The target is a DinB-like domain-containing protein from Bacillales. The site is a largely helical surface with adjoining loops, where charged side chains lie among aromatic and small polar ones.

Target sequence: MDRKDIFLEQLLACHNENNWFVSLQSALDGLTEEQASWKDTDATNSIWEIVNHLIFWNDRILKRFYGFAAQEQIKNNDDTFQNIRNLDWHATVAQIDTIMEKWQTALHNCDETKLALSQSAETEETWTSVLLNFTIHNAYHIGQVISIRKQQGSWEREHGVH

The binder is an antibody Fv with a heavy chain (HC) and a light chain (LC), starting as: VH: QVQLVQSGAEVKKPGSSVKVSCKASGYTFTYYYIHWVRQAPGQGLEWMGEIDPKDGKTDYNQRFKGRVTITADESTSTAYMELSSLRSEDTAVYYCARSPRGPGIGFDIWGQGTLVTVSS VL: DIVMTQTPLSLSVTPGQPASISCRSSQSLLSREGYFQLHWYLQKPGQSPQLLIYEAVFQHSGVPDRFSGSGSGTDFTLKISRVEAEDVGVYYCMQSLQSPYTFGQGTKLEIK

Computed backbone of the complex, before any changes:
Amino acid sequence: MDRKDIFLEQLLACHNENNWFVSLQSALDGLTEEQASWKDTDATNSIWEIVNHLIFWNDRILKRFYGFAAQEQIKNNDDTFQNIRNLDWHATVAQIDTIMEKWQTALHNCDETKLALSQSAETEETWTSVLLNFTIHNAYHIGQVISIRKQQGSWEREHGVH
Amino acid sequence: QVQLVQSGAEVKKPGSSVKVSCKASGYTFTYYYIHWVRQAPGQGLEWMGEIDPKDGKTDYNQRFKGRVTITADESTSTAYMELSSLRSEDTAVYYCARSPRGPGIGFDIWGQGTLVTVSS
Amino acid sequence: DIVMTQTPLSLSVTPGQPASISCRSSQSLLSREGYFQLHWYLQKPGQSPQLLIYEAVFQHSGVPDRFSGSGSGTDFTLKISRVEAEDVGVYYCMQSLQSPYTFGQGTKLEIK
């Protein structure tokens, strides 16, 4: 099993193939717009804000992976949680789903040797290191989504991994 | 399963109109645009227009403006394309296809096509 | 209107050999979201078109690995690493950057 197969398995576990934890698709299943917007306090993030954050980073890193045009600098990480494009909840879920499918294509089709290369001429951070960290980042936030659903009472036992 | 099923073949006289239906199933109709694309015998593909089923807003290829009307009925999950003032050069297979309302994925599902033959 | 130009218009390939189809647009297809609005379709004989590649480089679900897309700006390429008998048909590129959406002329792929 080469490295891209390992990362592809991790991406699928985060996207739509439940494994040791529920995937994002399962974590978001059945949520209403009201439930996605819910916050315990104004100081916490809603599920919707967390999904916006996942969209931002998965999309930004994907464009770097393809060598597409540079993205504007972010001034504050808190801005990555905002609904900048004013999409409704359904469109937001469709957006992250599409980005995750694009990542599967990207890994499936890349040359294995690319993973050992630096992501840019100005850093020693390899694509292997980037992929390790952002798949863990996805899993971290999926855990947050599940925790919020349990807190608000929208998580059913049959959604969990047994 | 996700599918678009079109009405059957039609034979029409010049100067008449045709209305082709496209019934969606297996997905939420208002989440996708519906497009109409035609293909004359032995020829390439030509985009005719689109409709947003959520609000009925349309966008037409200027080549067909004034002759094409695209509508959608949310209650039956069905889109329609009506082409008026038919000419012999309108003989073609007419396809419906969908695309996402969000980020573009092109036309991921197509109907089976409807042959419209215009002859005297 | 954005003009889409495909080359070649016809291609005859021995099974197992690679094939390459070019599509050039009259202007850049880069969207505000940072993806190229260029899509590839295959129309097999007697069938409706089917999506192969979207946004220049992304395989549609269920499309075999031997199909890949590349390119940027105005120049795009569809590659088939090893042509199979089931790949026979007409290949179209399409832009969805601006209305009216426009297709290339088509490239007919045949088996030798």

All structures and binding effects here are computed predictions, and none is an experimental finding. Numbering runs sequentially along each chain and follows no antibody scheme. Each step makes one or more replacements in the template, the best design so far.

## Step 1

Would you expect LC Y35→I to loosen this binder's hold on the target?

Yes, the predicted hold loosens greatly. This CDR-L1 tyrosine hydrogen-bonds to target D59 and nestles among target K63, F68 and K102. The variant cannot be placed reliably, so its contacts are unknown, but isoleucine has no hydroxyl and probably cannot fill the ring's space. The template keeps tyrosine.

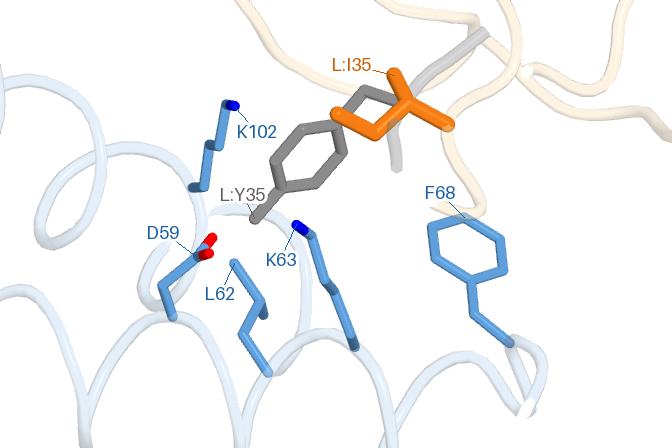
LC Y35→I, with the old side chain gray, the new one orange, and target D59, L62, K63, F68 and K102 blue. Each close-up shows one of several predicted models, with close polar atoms joined by dashes; some don't hold up in repeat predictions, and the text doesn't count them.

## Step 2

What consequence do HC I105→D and LC G34→D, Y35→R and Y54→F together have for binding?

Predicted binding becomes much weaker, and no trustworthy pose emerges. In the template, HC I105 rests on target T98, LC Y54 rests on target K102, and LC G34 grazes target K63 and F68. Putting a positive charge in place of LC Y35, beside target lysines, could be costly, but the four effects cannot be separated. None is kept.

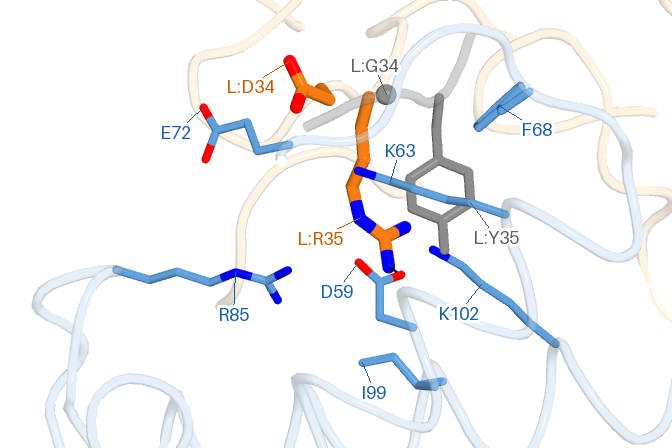
LC Y35→R and G34→D, with target residues including D59, K63, F68 and K102.

## Step 3

Would you expect LC Y35→E, Y54→Q, V57→W and F58→M to destabilise the complex?

Yes, it is predicted to be far less stable, with no dependable pose. Besides LC Y35, the set removes the rings of LC Y54 and F58, all of which lie against target K102. It also puts a bulky tryptophan where valine meets target Y66. Lost aromatic packing is a plausible cause, though no single replacement can be blamed. The template stands.

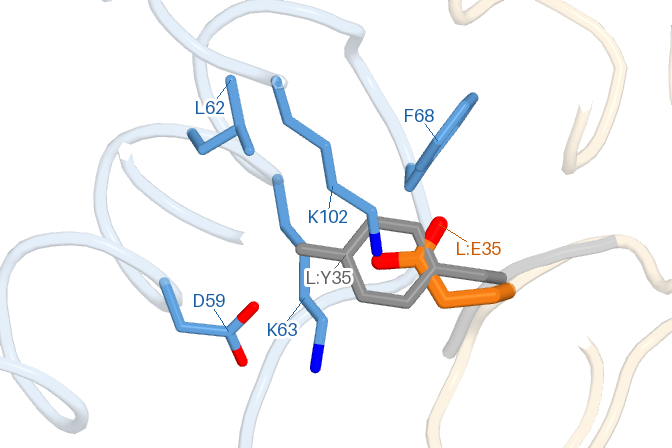
LC Y35→E, laid onto the earlier design's pose, with target D59, L62, K63, F68 and K102.

## Step 4

True or false: the HC P100→R variant binds less tightly than the template does?

False; it is predicted to bind much more tightly. The CDR-H3 proline has no lasting target contact, whereas arginine hydrogen-bonds to target T98. HC I105 loses its packing on that threonine, but the longer polar reach, perhaps helped by a freer backbone, seems to outweigh the loss. This variant becomes the template.

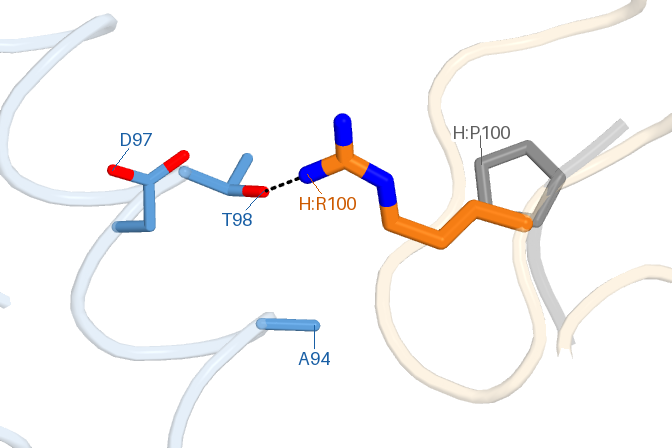
HC P100→R, with target A94, D97 and T98.

## Step 5

What impact does LC L97→V have on binding strength?

Computed binding strength is essentially unaffected. Neither side chain at this CDR-L3 position steadily touches the target, so shortening it probably costs the interface nothing. Leucine stays.

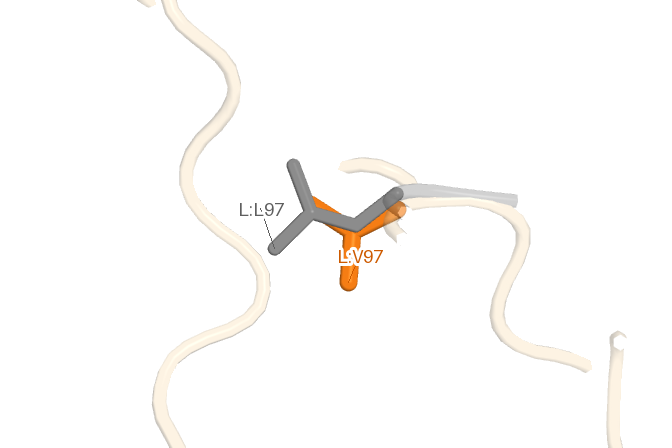
LC L97→V, with no target residue close enough to draw.

## Step 6

Suppose HC I105→V is introduced. What happens to binding?

Little change is predicted. In the template this CDR-H3 isoleucine only brushes target T98, and valine does the same. A salt bridge appears between HC R100 and target D97, yet brings no clear overall gain. The template keeps isoleucine.

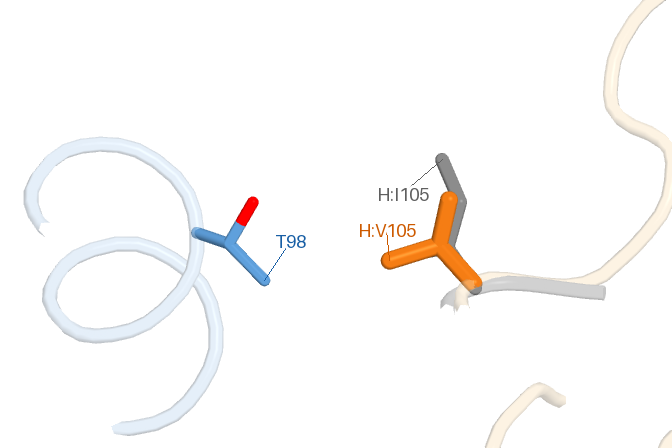
HC I105→V, with target T98.

## Step 7

Would you expect HC P103→T to loosen the binder's hold?

No, the predicted hold tightens. In CDR-H3, proline lies against target Q95, while threonine settles against target A94 and T98. HC R100 trades its hydrogen bond with target T98 for one with the backbone of target H90, HC Y31 gains a hydrogen bond to that histidine, and HC I105 regains its packing on target T98. Removing proline's rigid ring may let the loop fit the helix better. The replacement is carried forward.

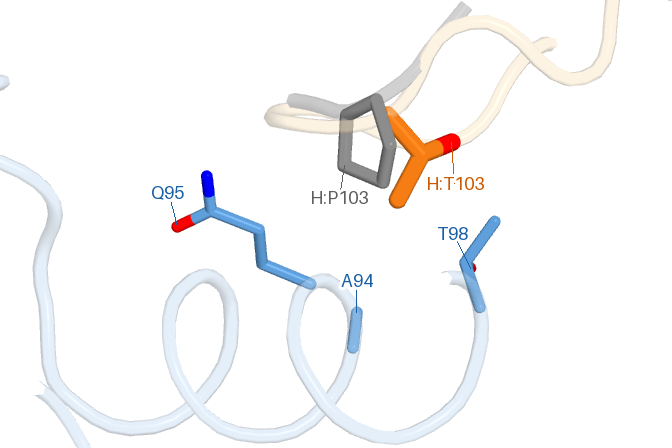
HC P103→T, with target A94, Q95 and T98.

## Step 8

What consequence does LC Y35→V have for binding?

Modelled binding becomes far weaker, and the variant's position on the target is uncertain. The tyrosine bonds to target D59 and fits among target L62, K63, F68 and K102. Valine, like isoleucine, offers neither a broad ring nor a hydroxyl, which suggests that hydrophobicity alone is insufficient here. Tyrosine remains.

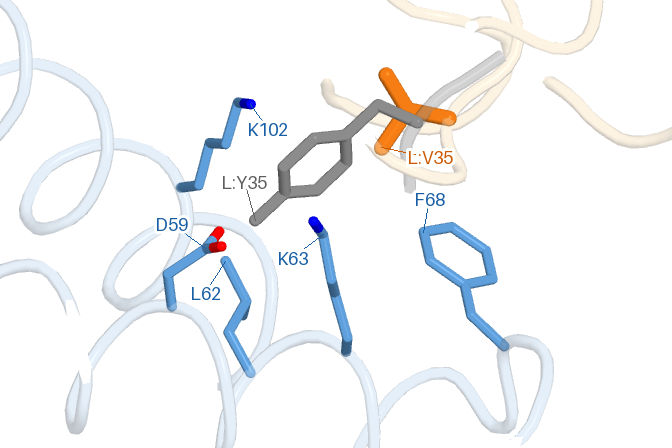
LC Y35→V, with target D59, L62, K63, F68 and K102.

## Step 9

Would you expect HC Y31→D to destabilise the complex?

No, its predicted stability stays about the same. Tyrosine and aspartate at this CDR-H1 position both touch target H90 and hydrogen-bond to it, so the large ring appears dispensable. The template is unchanged.

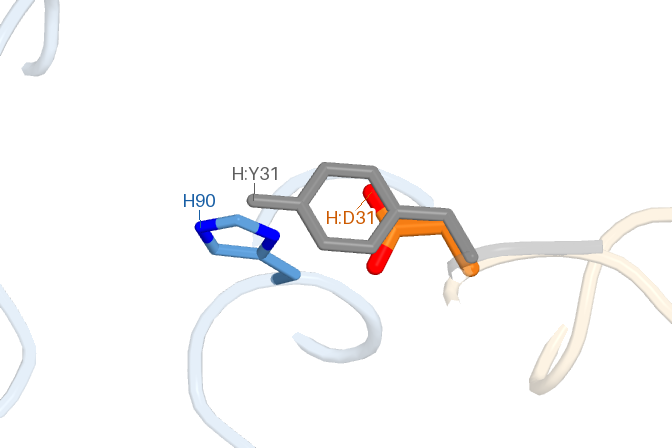
HC Y31→D, with target H90.

## Step 10

True or false: LC L97→V, made in the current template, gives a variant that binds less tightly?

False; predicted binding is roughly equal. Even with HC T103 in place, neither leucine nor valine maintains contact with the target. The replacement is again left out.

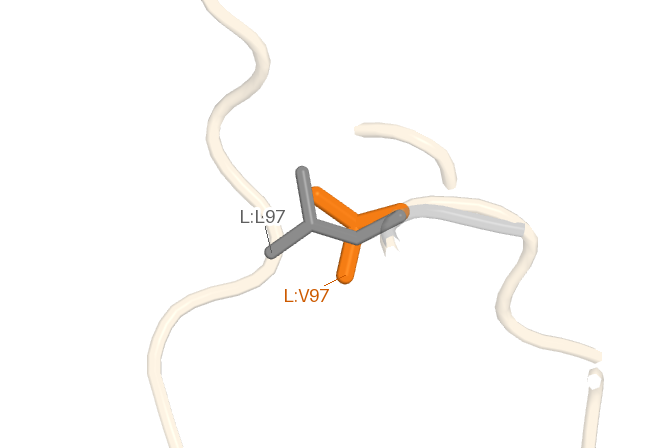
LC L97→V, with no target residue within drawing range.

## Step 11

What impact do LC R32→S, E33→D, H60→F and L97→V have on binding strength?

Together they leave the computed strength about level. In CDR-L1, LC D33 preserves glutamate's backbone hydrogen bond to target K63 and its salt bridge with target R85, though it no longer packs against that arginine. Keeping the negative charge may be enough. The other three positions have no persistent target contact before or after. None is adopted.

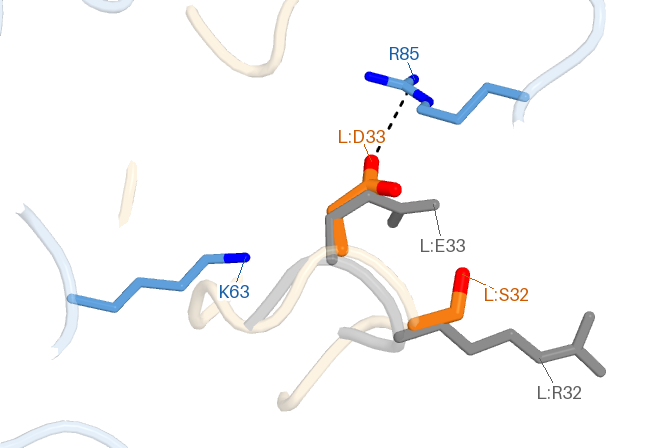
LC E33→D and R32→S, with target K63 and R85.

## Step 12

Suppose LC R32→E is introduced. What happens to binding?

The prediction is for hardly any change. Neither residue at this CDR-L1 position engages the target steadily, which probably explains why even a charge reversal is tolerated. Arginine stays.

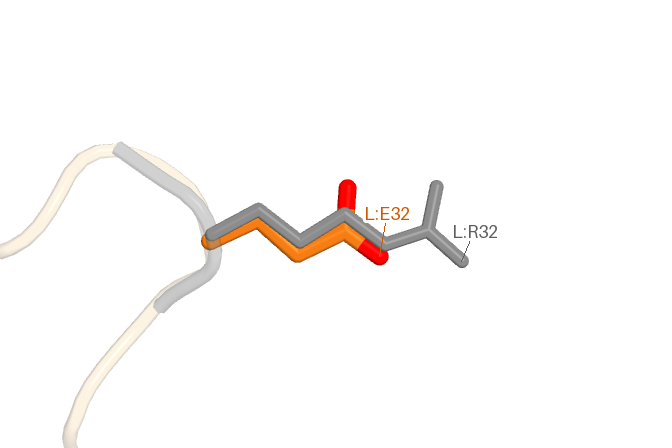
LC R32→E, with no target residue near enough to show.

## Step 13

Would you expect HC R100→E and T103→S, with LC G34→Y and V57→M, to loosen the hold?

Yes, the modelled hold loosens sharply. HC E100 still touches target A94 but lacks arginine's hydrogen bond to the target H90 backbone. HC S103 keeps target T98 and loses A94, and LC Q59 loses a hydrogen bond to target N109.

There is new packing too: LC Y34 leans on target K63, and LC M57 reaches target F68 as well as Y66. The CDR-H3 losses may dominate, but this step does not isolate them. All four replacements are dropped.

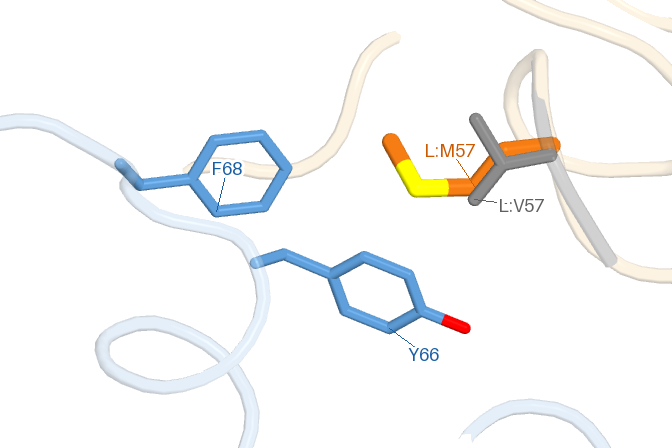
LC V57→M, with target Y66 and F68.

## Step 14

What consequence does HC Y31→F have for binding?

Practically none is predicted. Phenylalanine still rests against target H90 but, lacking the hydroxyl, gives up the hydrogen bond. That bond therefore seems to contribute little. The template keeps tyrosine.

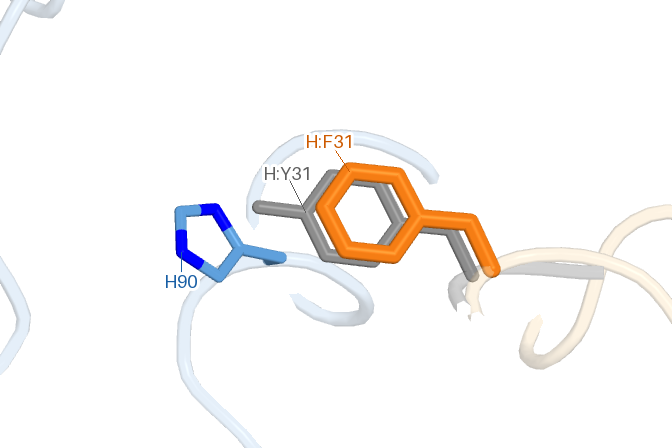
HC Y31→F, with target H90.

## Step 15

Would you expect HC T30→I, Y31→D and D52→N, with LC H60→F, to destabilise the complex?

No, the complex is predicted to be more stable. HC D31 retains the packing and hydrogen bond with target H90. HC positions 30 (CDR-H1) and 52 (CDR-H2) and LC position 60 (CDR-L2) make no sustained target contact in either form.

Elsewhere, HC R101 gains a salt bridge with target D88, so the benefit may be indirect. HC Y31→D alone makes little difference, and the contacts do not reveal which replacements are responsible. All four are kept.

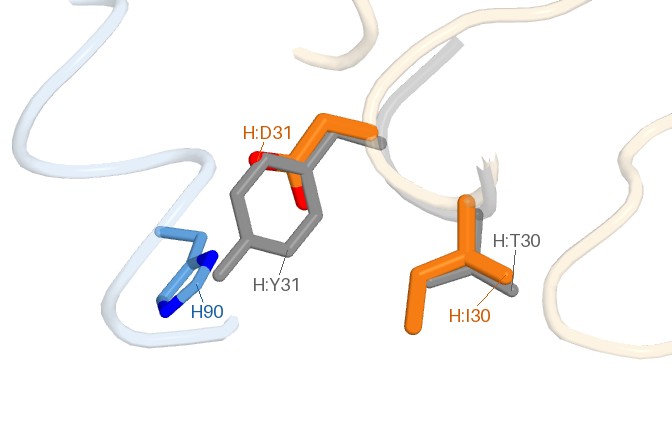
HC Y31→D and T30→I, with target H90.

## What does this target want from a binder?

The best design comes from step 15 and is predicted to bind far better than the start. It carries HC T30→I, Y31→D, D52→N, P100→R and P103→T, plus LC H60→F.

Its sequence is: VH: QVQLVQSGAEVKKPGSSVKVSCKASGYTFIDYYIHWVRQAPGQGLEWMGEINPKDGKTDYNQRFKGRVTITADESTSTAYMELSSLRSEDTAVYYCARSRRGTGIGFDIWGQGTLVTVSS VL: DIVMTQTPLSLSVTPGQPASISCRSSQSLLSREGYFQLHWYLQKPGQSPQLLIYEAVFQFSGVPDRFSGSGSGTDFTLKISRVEAEDVGVYYCMQSLQSPYTFGQGTKLEIK

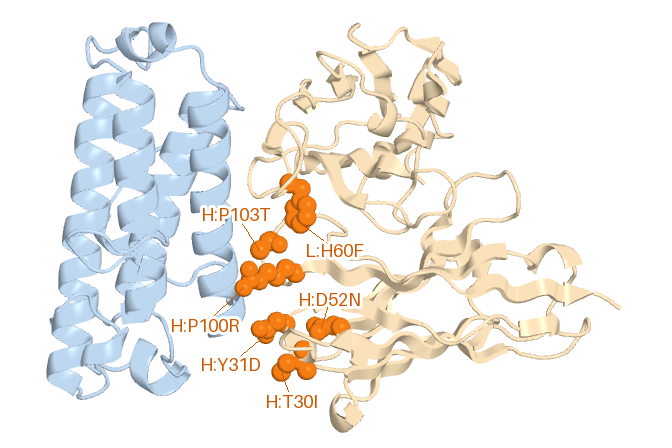
The whole final complex, with the target pale blue, the binder pale orange, and side chains that differ from the start as orange spheres.

On the light chain, the predictions favor tyrosine at LC 35, bonding to target D59 with its ring among target L62, K63, F68 and K102. Around it, LC F36, Y54, V57 and F58 supply aromatic and hydrophobic packing across target F68, K102, Y66 and T105. LC E55 pairs with target K102, while LC E33 and Q59 hydrogen-bond to target K63 and N109 respectively. None of these supporting positions is tested alone.

On the heavy chain, the predictions favor a long, positive arginine at HC 100 and a small, branched threonine at HC 103 over proline. Along with HC I105, these cover the helix at target A94 and T98. The positive HC K54 and R101 pair with target D88. HC 31 meets target H90 about equally well as tyrosine, phenylalanine or aspartate, and LC 32 and 97 tolerate the replacements tried.

The predictions argue most directly against an aliphatic side chain at LC 35. They also disfavor combinations that put a charge there, strip the light chain's aromatic rings or make HC 100 acidic, although the individual costs within those combinations remain unknown.